The target is an HPr family phosphocarrier protein from Oceanobacillus. Its binding site is a largely hydrophobic helical surface bordered by lysines and loops.

Target sequence: MDKIGSYKIKLNDNMHMKEVLKLHQIASNCSSNIYLYREQMIADTKNLPKLLSFFLTTSADQTFSMIIDGENAEKDHKEITSFLERDTINVLYEADYHINEDESIVI

Starting minibinder, 88 residues: SEEEKFLSYLEIFAVLFSGFIKGKVSKEELFDFFNFEEEWRDALIEAYEEEDSFLEKFEEYLRNNYSPKEVDEILNAFKEFLEEFFNQ

Here is the predicted structure of the unmutated complex.
């Protein structure tokens, strides 16, 4: 069963380079695809240049979505949720979706 | 492909040094990035070893993606960083 997770996020402060690199590391080790999305800007968290550009152009007044396409092993899920607990990040809400097995979401 | 990989290096250098001139990336963060990320450090070494050729290609990339003022600022910051990183 395919699953799409979603977190709506507002930054409490600018993301530091170290935090962006940590997210990239987490995403690169995950089997699922993790995307960030705002105002027609999308970043694949496995693509480091795009991920850096996303955060360097996102201000504290903006919100964005983190989209997780697929399921992750429990260890990887723990790393993602632990990362979202950072002081820099304020998760406004979370949603899970289920999709027909033959479909994928294109953002 | 080797060309896609090279363009990826140009892109990350541009993003990092654009962030640096805007005050969003510190010098310490740049040093940490290139000291801890082997792939990107190796790309920086290659850029330093063939600096004139690299800077021509980097400037061409920057002109296609940034304003003329930003291009000058990014190139200057990059050149200064290269000397500082390799000639400490």

The site spans two target segments, N14 to L21 and L48 to S59. Below, target residues are always labelled as such, and all others belong to the binder. Each step is compared with the working design, the best variant up to that point. All structures and outcomes are computed, and none is measured experimentally.

## Step 1: S8->D

With S8->D, the binder is predicted to bind about as tightly as the starting design. Serine and aspartate at this helix 1 position both only graze target P49, so the added charge appears to find no partner. The mutation is not kept.

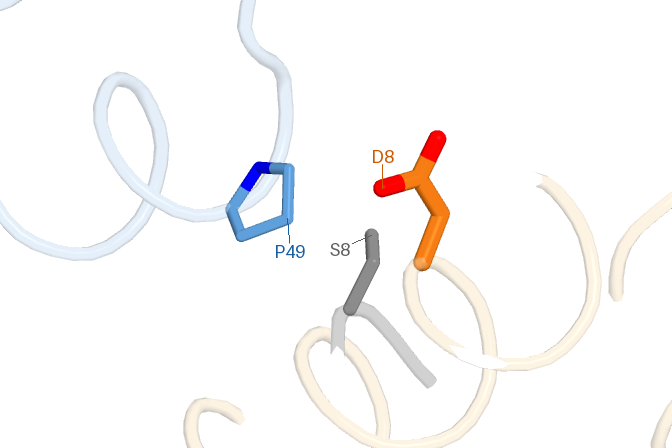
S8->D beside target P49, with the old side chain in gray, the new one in orange and the target in blue. In every panel, a dashed line is a polar contact in that particular model; the text follows the consensus of the predictions, so the two can differ.

## Step 2: K24->R

The predicted effect of K24->R on affinity is strongly beneficial. In the loop after helix 1, lysine rests against target L56 and hydrogen bonds to its backbone. Arginine keeps both interactions, reaches target N14 and adds hydrogen bonds to the backbone of target F55 and T58. Its broad guanidinium group probably suits the carbonyls exposed where the target helix ends. This variant becomes the working design.

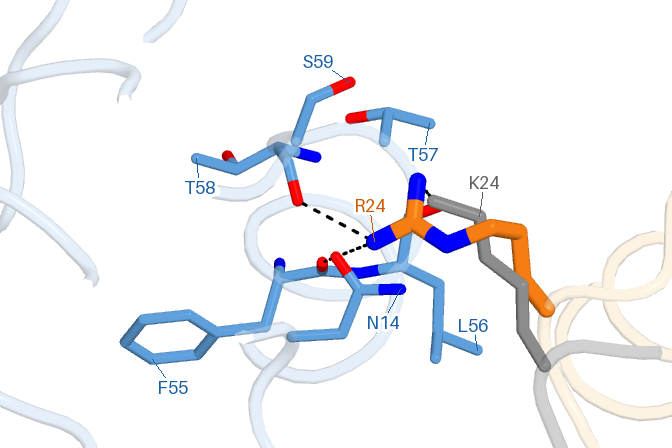
K24->R with target N14 and F55 to S59.

## Step 3: R24->V

For R24->V, the predicted outcome is a large loss of affinity. The variant cannot be placed reliably on the target, plausibly because valine has neither the reach nor the side-chain donors for arginine's hydrogen bonds. R24 stays.

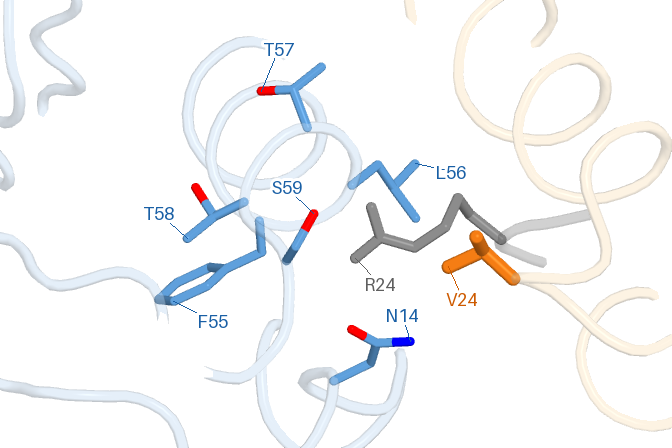
R24->V with target N14 and F55 to S59.

## Step 4: K69->E

A binder carrying K69->E is expected to bind much like the working design. Neither residue at this helix 5 position makes lasting contact with the target, which likely explains why reversing the charge matters little. K69 is retained.

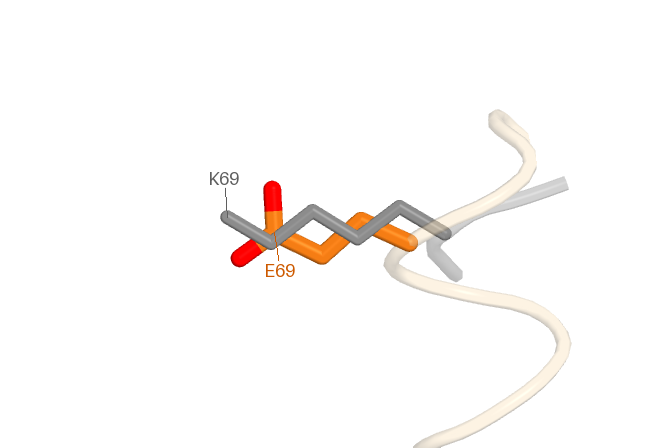
K69->E, with no target residue near enough to draw.

## Step 5: N35->K

Essentially no effect on affinity is expected from N35->K. Although helix 2 contributes to the interface, neither asparagine nor the longer lysine engages the target steadily from this position. The working design is unchanged.

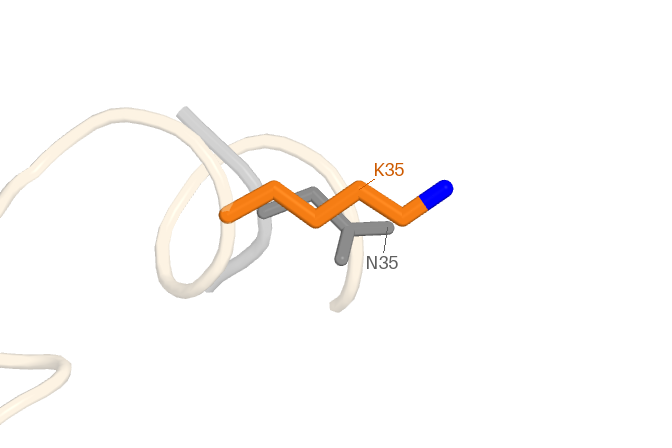
N35->K, with no target residue within drawing range.

## Step 6: F33->L

The prediction for F33->L is a loss of affinity. Phenylalanine in helix 2 lies against target M17 and L21, whereas leucine reaches only the methionine. Elsewhere, I12 loses target L48, L16 loses target M17, and R24 loses its hydrogen bond to target F55. The larger ring may therefore help seat the whole interface, and F33 is kept.

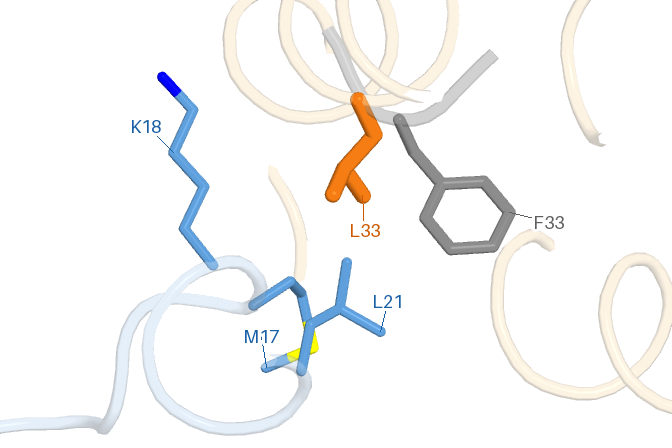
F33->L with target M17, K18 and L21.

## Step 7: R24->L

With R24->L, the binder is predicted to bind far more loosely. Leucine merely brushes target L56, arginine's hydrogen bonds disappear, and E29 no longer bonds to the backbone of target M17. Hydrophobic bulk seems a poor substitute for polar donors here, and the mutation is dropped.

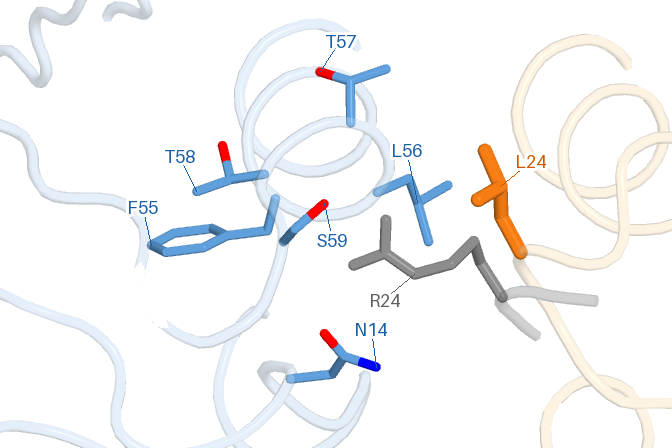
R24->L with target N14 and F55 to S59.

## Step 8: E11->W

The computed effect of E11->W on affinity is strongly detrimental. Glutamate in helix 1 sits against target P49 and forms a salt bridge with target K50. The tryptophan variant has no dependable bound model, so the lost charge, the added bulk or both could be responsible. E11 stays.

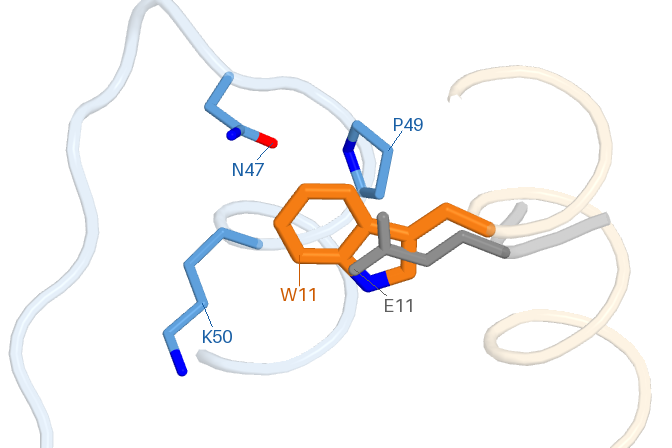
E11->W with target N47, P49 and K50.

## Step 9: E29->F

For E29->F, a large loss of affinity is predicted. Glutamate in helix 2 hydrogen bonds to the backbone of target M17, presumably at an amide exposed near the start of a target helix. A phenyl ring cannot replace that bond, which may be why the variant's placement is uncertain. E29 is retained.

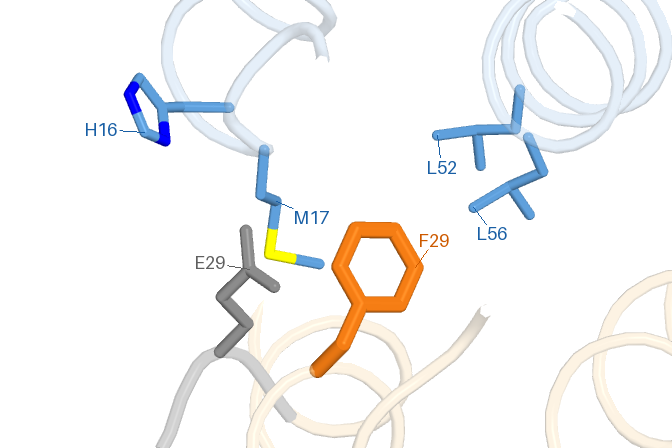
E29->F with target H16, M17, L52 and L56.

## Step 10: V25->R

The V25->R variant is expected to bind much more weakly. The loop valine nestles against target M17 and L56, while arginine yields no trustworthy arrangement of the complex. A long, charged side chain probably fits poorly against this nonpolar patch. V25 remains.

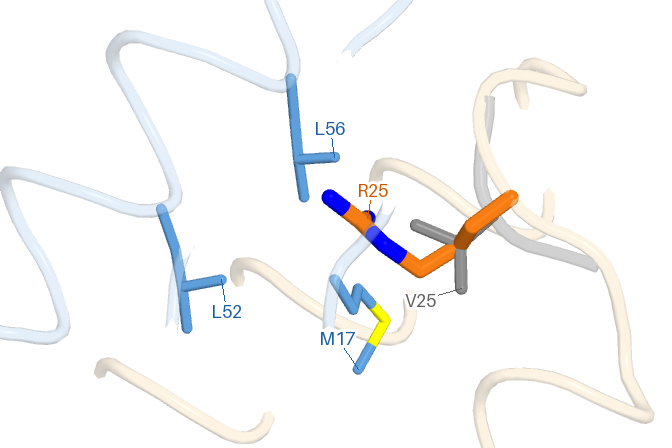
V25->R laid onto the working design's pose, with target M17, L52 and L56.

## Step 11: E11->V

The modelled effect of E11->V on affinity is severely detrimental. No reliable complex emerges, just as with tryptophan. Since a small and a large neutral residue both fare badly, losing the salt bridge to target K50 is a likelier common cause than crowding. E11 is again kept.

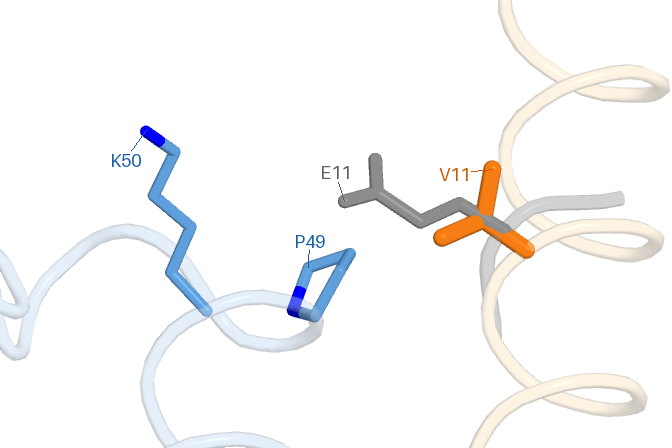
E11->V with target P49 and K50.

## Step 12: S8->Q/R24->Y/E29->D

The predicted outcome of S8->Q/R24->Y/E29->D is a large drop in affinity. Glutamine, like serine, only skims target P49. Tyrosine makes marginal contact with target L56 and none of arginine's hydrogen bonds, while the shorter aspartate touches target M17 without bonding to its backbone.

Packing also shifts elsewhere: helix 2 gains contacts with target K18, L21 and L48, while V15 loses target S53 and V25 loses target M17. The missing hydrogen bonds are a plausible cause, but the drop cannot be assigned to any one mutation. None is carried forward.

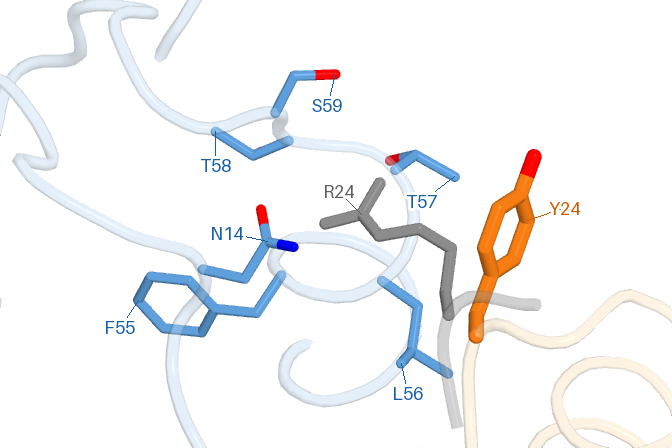
R24->Y with target N14 and F55 to S59.

## Step 13: F36->E

With F36->E, the binder is predicted to hold the target more tightly. Phenylalanine at this helix 2 position has no stable target contact, whereas glutamate forms a salt bridge with target K18. The gain probably comes from this new charge pair at the rim of the hydrophobic surface. E36 joins R24 in the working design.

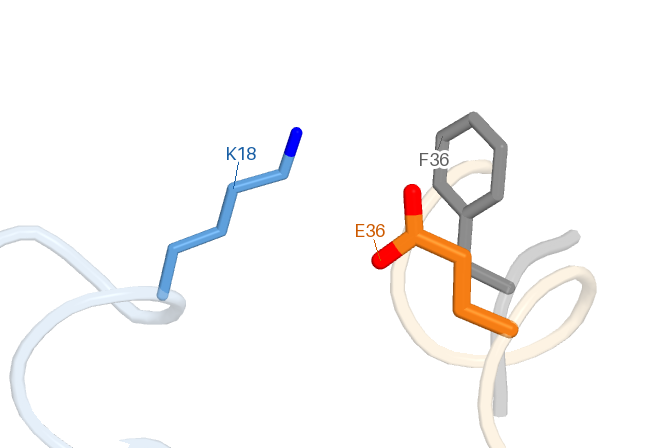
F36->E with target K18.

## Step 14: I12->L/W40->Y/K57->E

The expected effect of I12->L/W40->Y/K57->E on affinity is beneficial. In helix 1, leucine keeps isoleucine's contacts with target L48 and P49 but gives up target L52. In helix 3, tyrosine leans on target L48 as tryptophan does. Position 57 in helix 4 has no persistent target contact in either form, and E37 loses its packing against target L21. These contacts do not explain the gain, and no mutation is tested alone. All three enter the working design.

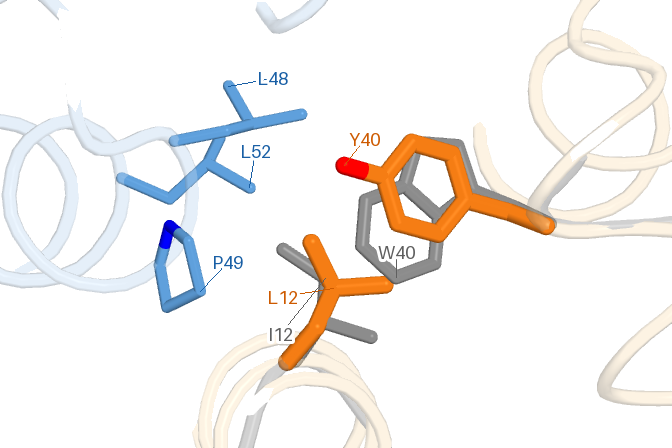
I12->L/W40->Y with target L48, P49 and L52.

## Step 15: R24->T

For R24->T, the prediction is reduced affinity. Threonine only grazes target L56, giving up the contact with target N14 and the hydrogen bonds to target F55, L56 and T58. Its hydroxyl can donate a hydrogen bond but apparently lacks the reach. R24 is retained.

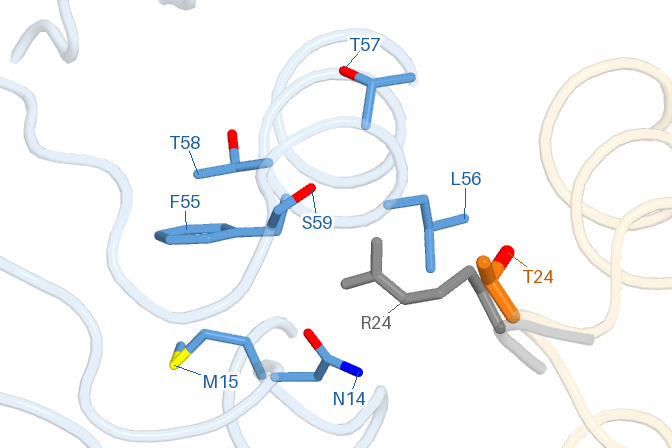
R24->T with target N14, M15 and F55 to S59.

## Step 16: F20->L/E37->Q/K69->E

A binder with F20->L/E37->Q/K69->E is predicted to bind more loosely. Positions 20, in helix 1, and 69 lack steady target contacts before and after, and loop residue 37 just brushes target L21 in both forms. The contacts therefore leave the loss unexplained. K69->E alone is neutral in step 4, which points tentatively to the other two mutations without separating them. The set is discarded.

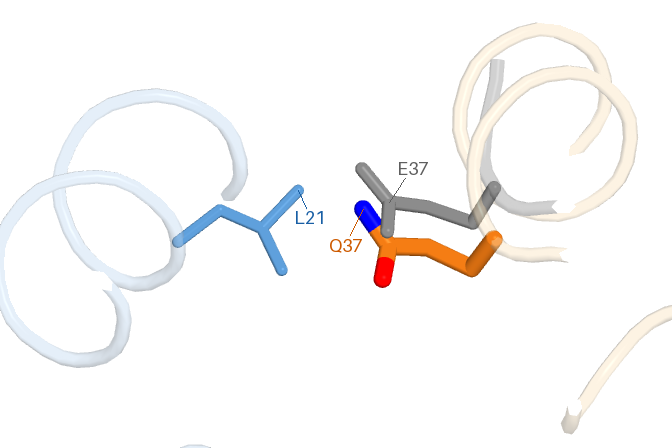
E37->Q with target L21.

## The best design and what the target favors

The overall best design is that of step 14, which carries I12->L/K24->R/F36->E/W40->Y/K57->E and is predicted to bind far more tightly than the start.

Final sequence: SEEEKFLSYLELFAVLFSGFIKGRVSKEELFDFFNEEEEYRDALIEAYEEEDSFLEEFEEYLRNNYSPKEVDEILNAFKEFLEEFFNQ

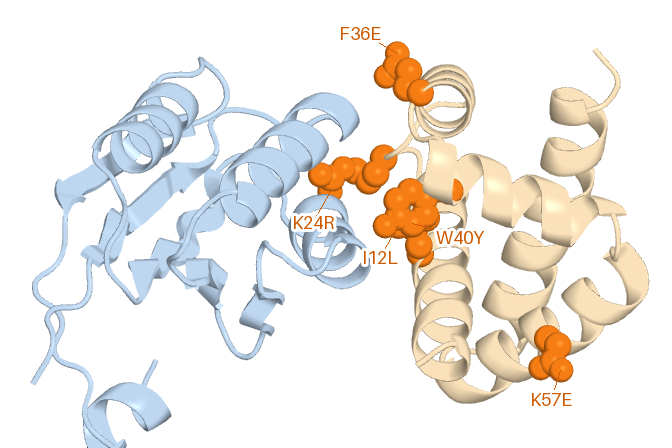
The final complex, with the target in pale blue, the binder in pale orange and side chains that differ from the start as orange spheres.

The predictions favor a hydrophobic center ringed by specific polar contacts. In the center, L12, V15, L16, V25, F33 and Y40 cover target M17, L21, L48, P49, L52, S53 and L56. Compact, nonpolar valine is preferred to arginine at position 25, and phenylalanine to the smaller leucine at 33.

Around this center, the models favor arginine at 24, whose length and donors suit the backbone of target F55, L56 and T58, and glutamate at 29 for the backbone of target M17. Glutamates at 11 and 36 pair with target K50 and K18, respectively. The single mutations at 8, 35 and 69 make little predicted difference. The changes to avoid, on these predictions, are short or hydrophobic residues at 24, hydrophobic replacements for E11 or E29, a long charged residue at 25 and less bulk at 33.